Side chains and fit in a minibinder against Spt4

An exposed β-strand edge bordered by hydrophobic side chains poses a double chemical problem: a partner has to satisfy the backbone's hydrogen-bonding groups while covering the greasy surface beside them, all within reach of charged loops. The site here belonged to transcription elongation factor Spt4 from the TACK group, and the binder was an 86-residue minibinder. All structures and binding effects described here were computed, not measured.

Target sequence: MSRAKKTLSGYKACKNCKLIIPEDATQCPNCGSTEFTNNWRGMIAVIDPEKSCIAKRLGITKPGVYALELVEE

Starting binder: SVIAIINWFFNQYNRISNVVFEKKVSKDISVRIVMKREGGKVYYFARFVNKKTGDIVYIAIEYDDKDKRELKKAKKTVLKLAKLEQ

Computed backbone of the complex, before any changes:
């Protein structure tokens, strides 16, 4: 049985940059990747990455909601 | 949308009264973590506030209520992120 968890249904995470986007999107607007996963745990909402120490340390440079961890299916 | 998810964070965090952690991690930055159980899941919501800039960061982690190791991992993850604001 998978231990994967989603915090918010109807959304998926970019496999490259972890940006969380709607399930019907075809391309990540942050990094351009077309690879996504429904298996992620936790999320972080960054409104102003320039003002956030957490965002800087996580390499988040654009506003958005990001998965904290991608989980193997 | 991204805005919808952020509004969801705000509403969830502000409606939960069960505070499980609260600390002033630096002069200007505080963290408060709330928790609820709902529908067989446990949710941790953390809010980091920078009083000087007004910046707010939200973190949410959920797990199935059946796996208590996951609860410890979720709490540990949020506490590690609180250290990054120092």
């Amino acid at each position: 049985m998978s231990r994967a968890k989603k915090t918010l249904s109807g959304y998926k995470a970019c496999k490259n940059c972890k940006l969380i986007i709607p399930e019907d999107a075809t391309q990540c607007p942050n990094c351009g990747s077309t690879e996504f996963t429904n298996n992620w745990r936790g999320m972080i909402a960054v409104i102003d990455p320039e003002k956030s120490c957490i965002a800087k340390r996580l390499g988040i440079t654009k506003p958005g909601v990001y998965a904290l961890e991608l989980v193997e299916e | 949308s991204v805005i919808a998810i952020i509004n969801w964070f705000f509403n969830q965090y502000n409606r939960i009264s069960n505070v499980v952690f609260e600390k002033k991690v630096s002069k200007d930055i505080s963290v408060r973590i709330v928790m609820k159980r709902e529908g067989g899941k446990v949710y941790y919501f953390a809010r980091f506030v920078n009083k000087k800039t007004g910046d707010i960061v939200y973190i949410a982690i959920e797990y199935d209520d059946k796996d208590k190791r996951e609860l410890k991992k979720a709490k540990k993850t949020v506490l590690k992120l609180a250290k990054l604001e120092q």

At the start, binder Y58 and A60 in strand 4 paired backbone to backbone with target A45 and M43. Binder helix 1 covered target Y11, M43 and V65, while helix 2 lay against target I54, R57 and L68. Every substitution below was in the binder, and "the parent" means the best design at that point.

1. I5F/I61H/E85W left the predicted hold on the target far looser than the parent's. Binder I5 had touched target L8, Y11 and V65, binder I61 had met target R41 and L68, and binder E85 had hydrogen-bonded to the backbone of target I54. The variant could not be placed reliably, so the loss could not be traced to any one substitution. The starting design stayed the parent.

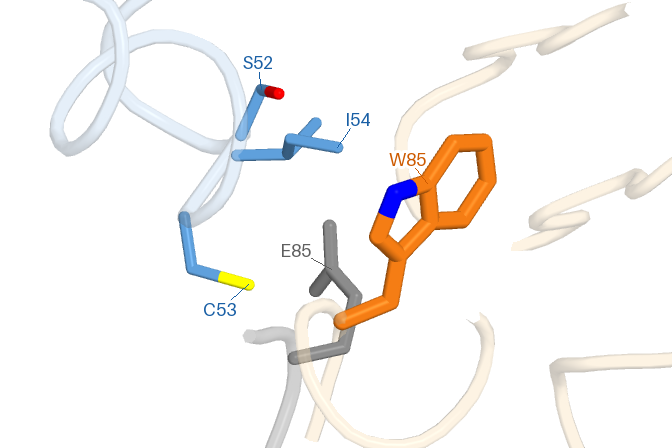
E85W near target S52, C53 and I54, with the old side chain gray, the new one orange and target residues blue. The close-ups each come from a single predicted structure, whose polar contacts are dashed; the text counts only contacts that most of the models share.

2. With V2N, the modelled interaction was favoured. This helix 1 position rested against target G64 before and after. An amide may suit the exposed backbone there better than valine does, although the unchanged contact did not establish that. V2N was carried forward.

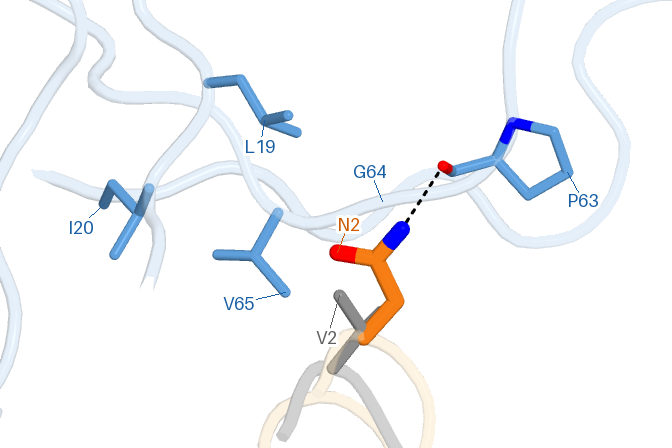
V2N beside target L19, I20, P63, G64 and V65.

3. The binder was altered by F48I, and its predicted grip tightened. Both side chains reached from strand 3 to target I54, while binder W8 lost its contact with target T7. The smaller, branched residue perhaps fitted against I54 more easily than the ring. F48I was kept.

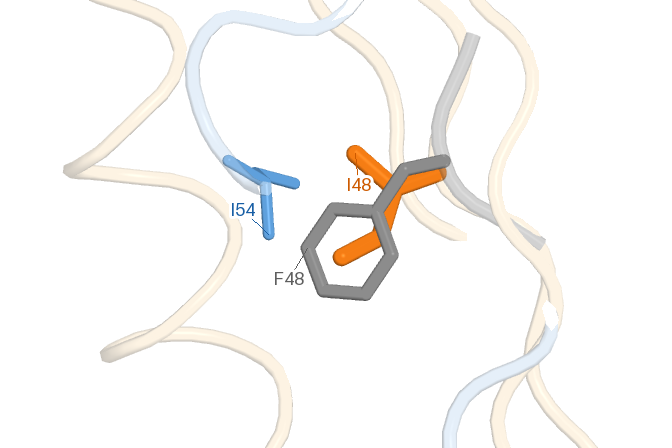
F48I next to target I54.

4. I5F left the computed hold about where it was. In helix 1, isoleucine had touched target Y11 and V65, and phenylalanine also reached L8 and I20. The patch apparently had room for a ring, but the wider contact brought no clear benefit, and the parent was retained.

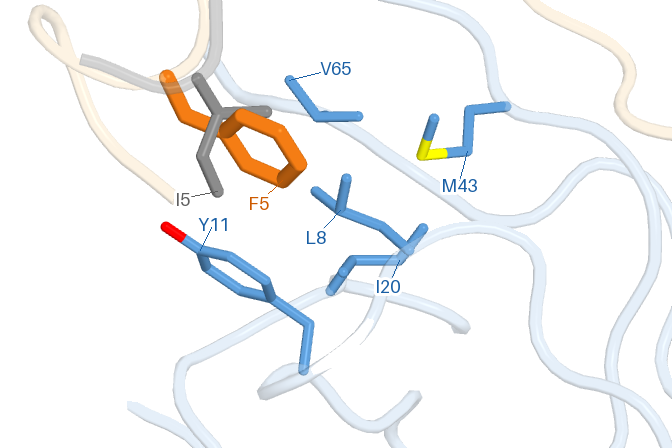
I5F among target L8, Y11, I20, M43 and V65.

5. Under S26N/T53V/E62P, predicted binding was strongly disfavoured. Binder position 26 in strand 1 made no lasting contact either way, and loop residue V53 settled against target K51, which threonine had only grazed. Binder P62 still touched target T7 but lost the glutamate's hydrogen bond to that residue's backbone. Proline may have distorted strand 4, though its effect was not isolated. None was kept.

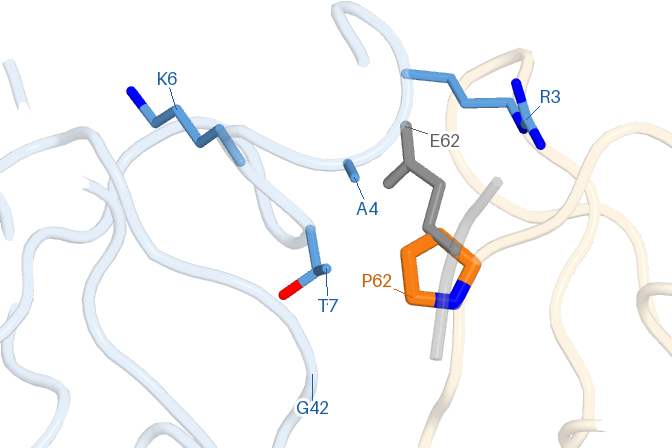
E62P with target R3, A4, K6, T7 and G42.

6. T53Y alone loosened the modelled grip greatly. The tyrosine lay against target K51, and new contacts included backbone pairing of binder I56 with target I47. However, binder I48 and D55 lost their packing against target I54 and K51, and binder N2 lost a hydrogen bond to the backbone of target P63. A bulky loop residue seemed to shift the whole pose at a net cost, and threonine stayed.

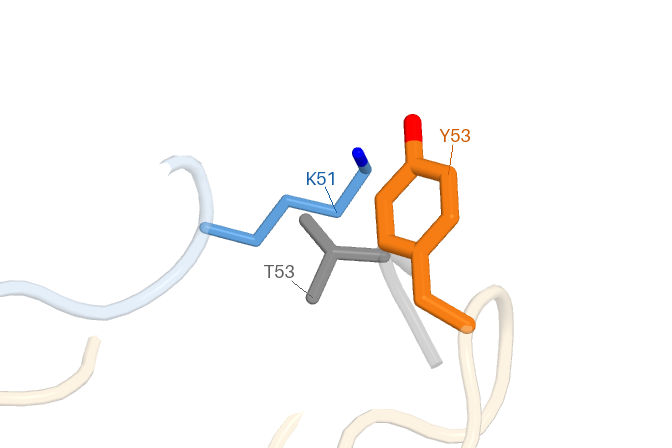
T53Y near target K51, with the old binder laid onto the new pose.

7. W8S/V57W/L81F made the predicted hold far looser. In the parent, binder W8 had covered target L8 and M43, binder V57 had met target I44 and I54, and binder L81 had touched target L68. No dependable pose emerged for the variant, which was dropped. Stripping bulk from helix 1 while crowding strand 4 and helix 2 was a plausible cause.

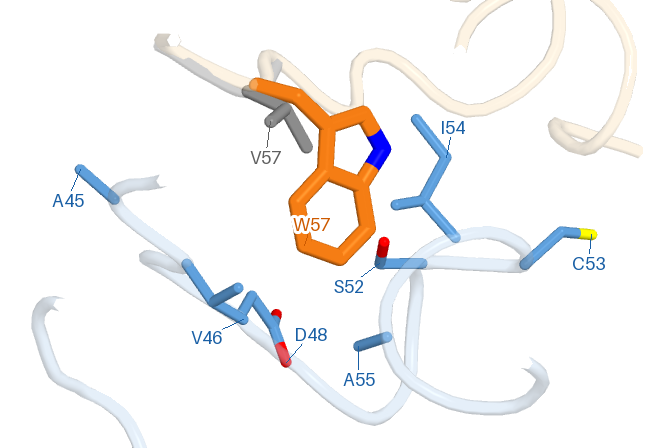
V57W laid onto the parent's pose, near target A45, V46, S52 and I54.

8. With E62Y/L84Q, the computed interaction was disfavoured. Binder Y62 gave up the contact and hydrogen bond with target T7 and only brushed target W40. In helix 2, Q84 kept leucine's contacts with target I54 and R57, but put a polar amide against the hydrophobic I54. Either change could have contributed, and neither was kept.

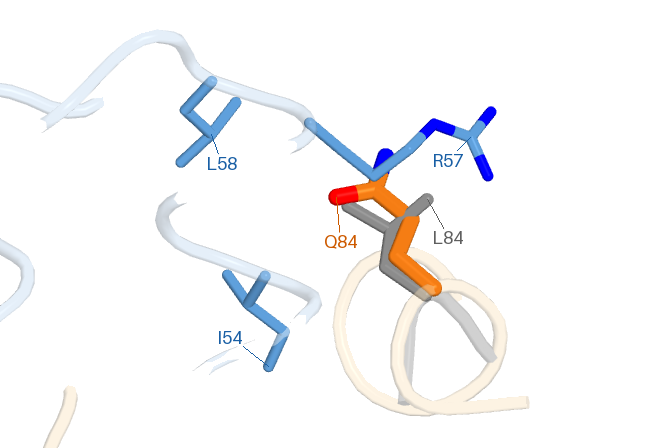
L84Q beside target I54, R57 and L58.

9. After L84V, the predicted grip was much as before. Valine still met target I54 and R57 and added C53, while binder L81 moved from target L68 to I54. Helix 2 seemed able to settle around a smaller hydrophobic residue. The parent stood.

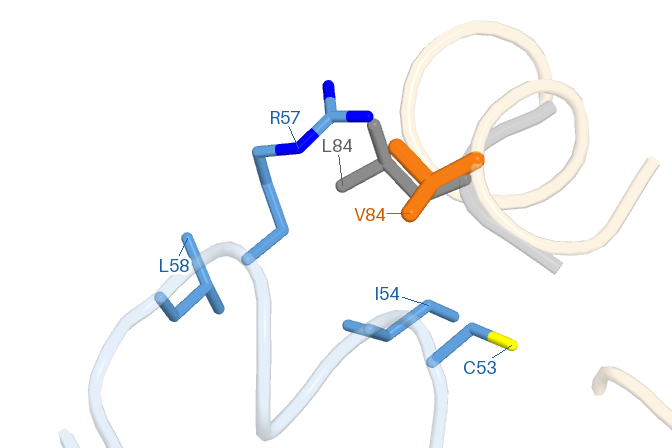
L84V beside target C53, I54, R57 and L58.

10. E62A left the modelled hold essentially unchanged. Alanine lost the hydrogen bond to target T7, while binder K41 gained one to the backbone of target K6. The glutamate therefore looked dispensable, suggesting that losing its bond did not by itself explain designs 5 and 8. The parent kept E62.

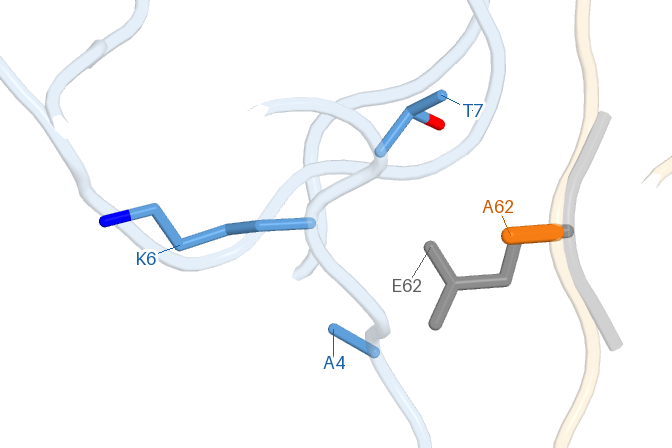
E62A near target A4, K6 and T7.

11. Under I6M/W8F/V57N, predicted binding was disfavoured. Binder M6 reached target P63 and G64, but F8 failed to maintain tryptophan's contacts with target L8 and M43. Binder N57 hydrogen-bonded to target S52 as binder D55 lost its bond to that residue. The smaller ring, or an amide against hydrophobic target I44 and I54, may have been costly. The set was discarded.

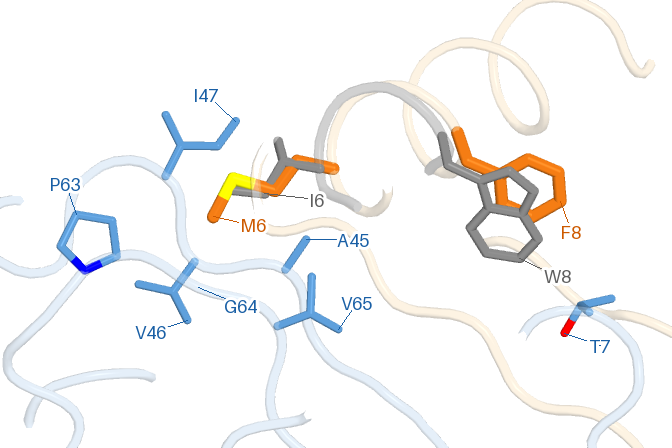
I6M and W8F with target T7, A45, I47, P63, G64 and V65.

12. Helix 1 received N2Q/I5L/F9I, and the computed grip tightened. Where asparagine had bonded to the backbone of target P63, binder Q2 bonded to the backbone of target I20 and V65 and added packing against L19. Binder L5 added target I20, while binder I9 kept target M43 and V65 but let go of A45. Glutamine's longer reach offered an attractive explanation, though the aliphatic repacking could have mattered as much. All three were carried forward.

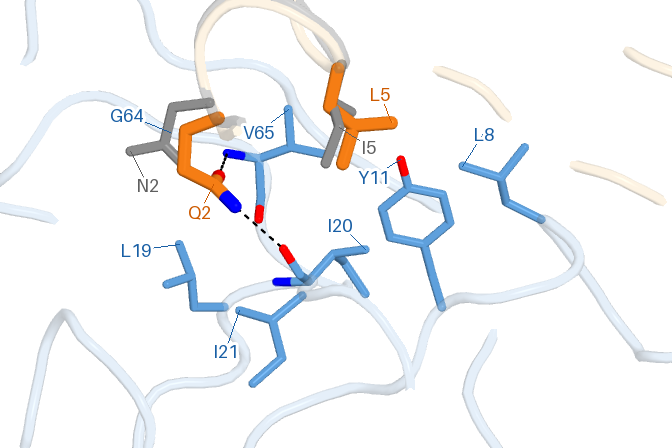
N2Q and I5L among target Y11, L19, I20, G64 and V65.

13. I6P/I9M/K41F left the predicted hold about level with the parent's. Binder position 6 moved from target G64 to V65, binder M9 added target I44 and A45, and binder F41 in strand 3 lay along target R3, A4 and K5. Meanwhile binder Q2 lost its packing and its bond to target I20. Gains and losses may have cancelled, and the parent remained.

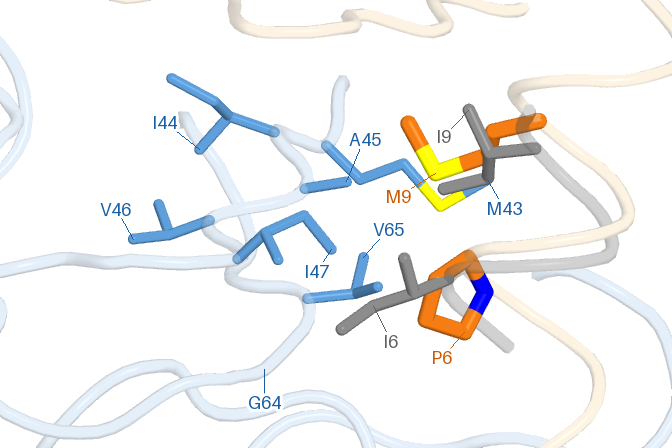
I9M and I6P near target M43, I44, A45, G64 and V65.

14. With I3Y, the modelled interaction was largely unaffected. Neither side chain at this helix 1 position engaged the target consistently, which probably explained the indifference. The substitution was not adopted.

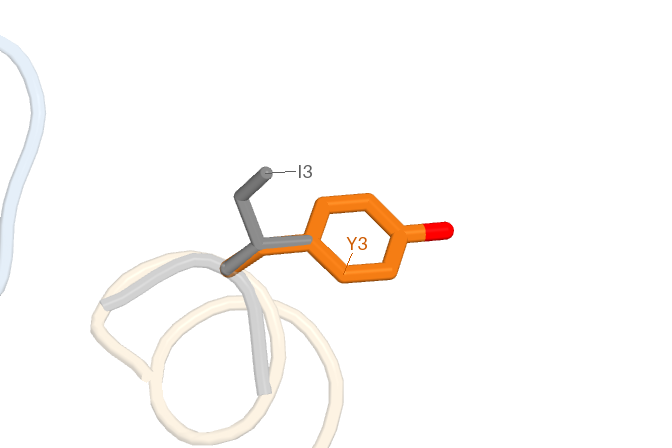
I3Y, with no target residue close enough to be drawn.

15. The binder was changed by L5Q/I48K/E62D, and its predicted grip loosened sharply. Binder L5 had covered target Y11, I20 and V65, binder I48 had met target I54, and binder E62 had touched target T7. The variant had no trustworthy placement and was dropped. Since position 62 had tolerated alanine, polarity and charge at the hydrophobic positions were the likelier culprits.

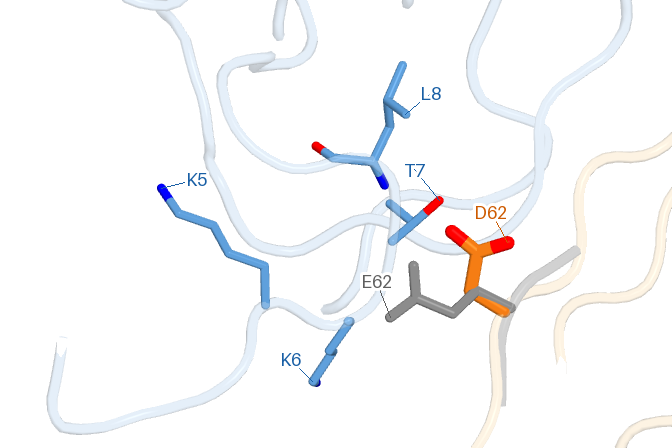
E62D laid onto the parent's pose, near target K5, K6, T7 and L8.

16. F10K/I61L made the computed hold tighter. In helix 1, K10 grazed target I47, where phenylalanine had made no lasting contact. In strand 4, L61 only skimmed target G42 and L68, whereas isoleucine had rested on G42. These light contacts did not explain the gain, although binder I6 newly packed against target A45 and I47, perhaps reflecting a better seated helix. Both substitutions were kept.

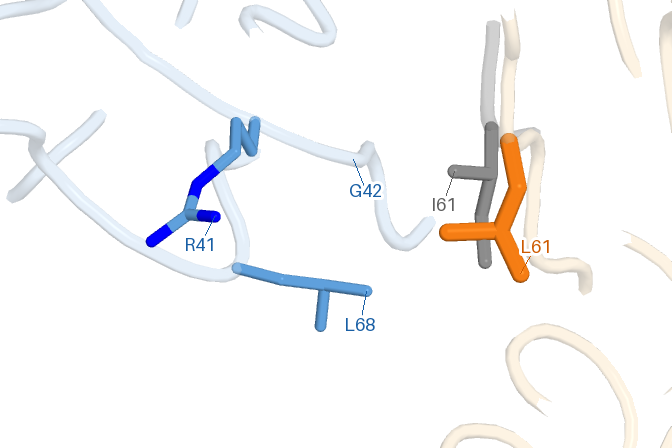
I61L beside target R41, G42 and L68.

17. Under G54Q, predicted binding hardly changed. Glycine and glutamine alike made only glancing contact from strand 4 with target K51, so the added side chain apparently had little to do. The parent was retained.

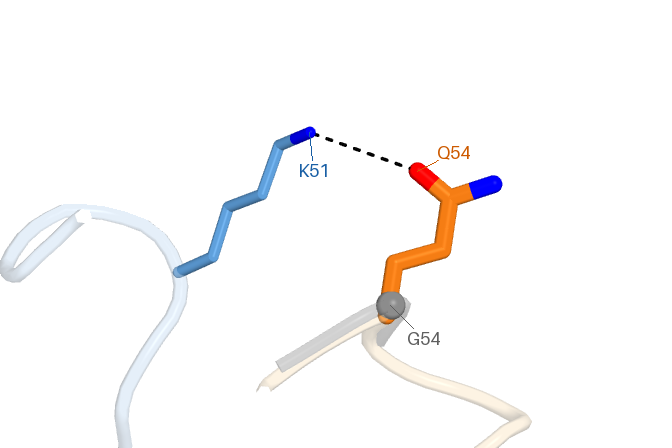
G54Q near target K51.

18. K73E reversed a charge in helix 2, and the modelled grip stayed about the same. Lysine had sat near the likewise positive target R3, whereas glutamate lightly touched target M1 and S2. Repulsion at a probably mobile, solvated chain end may have cost little to begin with. The substitution was not carried forward.

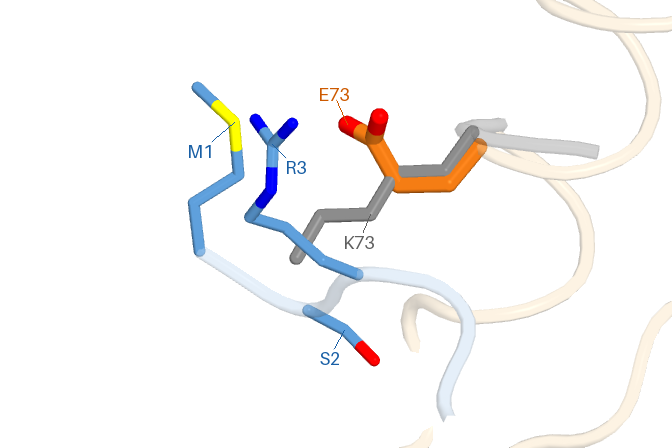
K73E near target M1, S2 and R3.

The best overall was design 16, which carried V2Q/I5L/F9I/F10K/F48I/I61L relative to the start. It had a confidently modelled interface and was predicted to bind far better than the starting binder.

Final binder: SQIALINWIKNQYNRISNVVFEKKVSKDISVRIVMKREGGKVYYFARIVNKKTGDIVYIALEYDDKDKRELKKAKKTVLKLAKLEQ

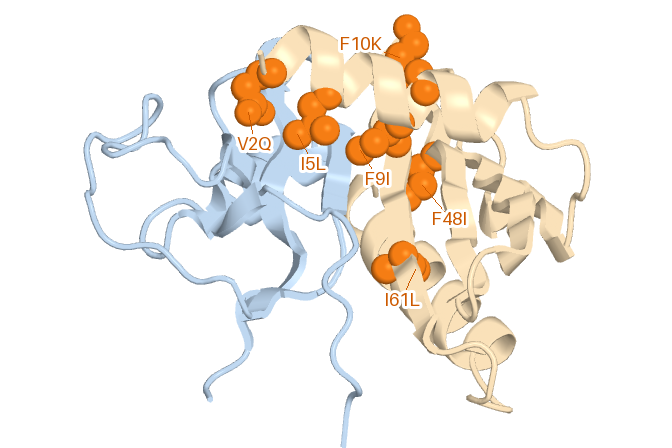
The whole final complex, with the target pale blue, the binder pale orange and side chains that differ from the start as orange spheres.

Taken together, the predictions favoured a binder that paired its strand 4 backbone, at Y58 and A60, with target A45 and M43, and flanked that pairing with hydrophobic side chains. On one side, binder L5, I6 and I9 covered target Y11, I20, M43, I47 and V65, with binder W8 on target L8. On the other, binder V57 and I59 met target I44, binder I48 and L84 met target I54, and binder L81 met target L68. Isoleucine was preferred to phenylalanine at binder position 48, and an amide to valine at position 2, where glutamine reached the target backbone in the best design.

The predictions argued most directly against tyrosine at binder position 53. Less certainly, because they came in combinations, they argued against polar residues at positions 5, 48, 57 and 84, a smaller residue at 8, large rings at 57 and 81, and proline in strand 4. The single substitutions at peripheral positions 3, 54, 62 and 73 made little predicted difference.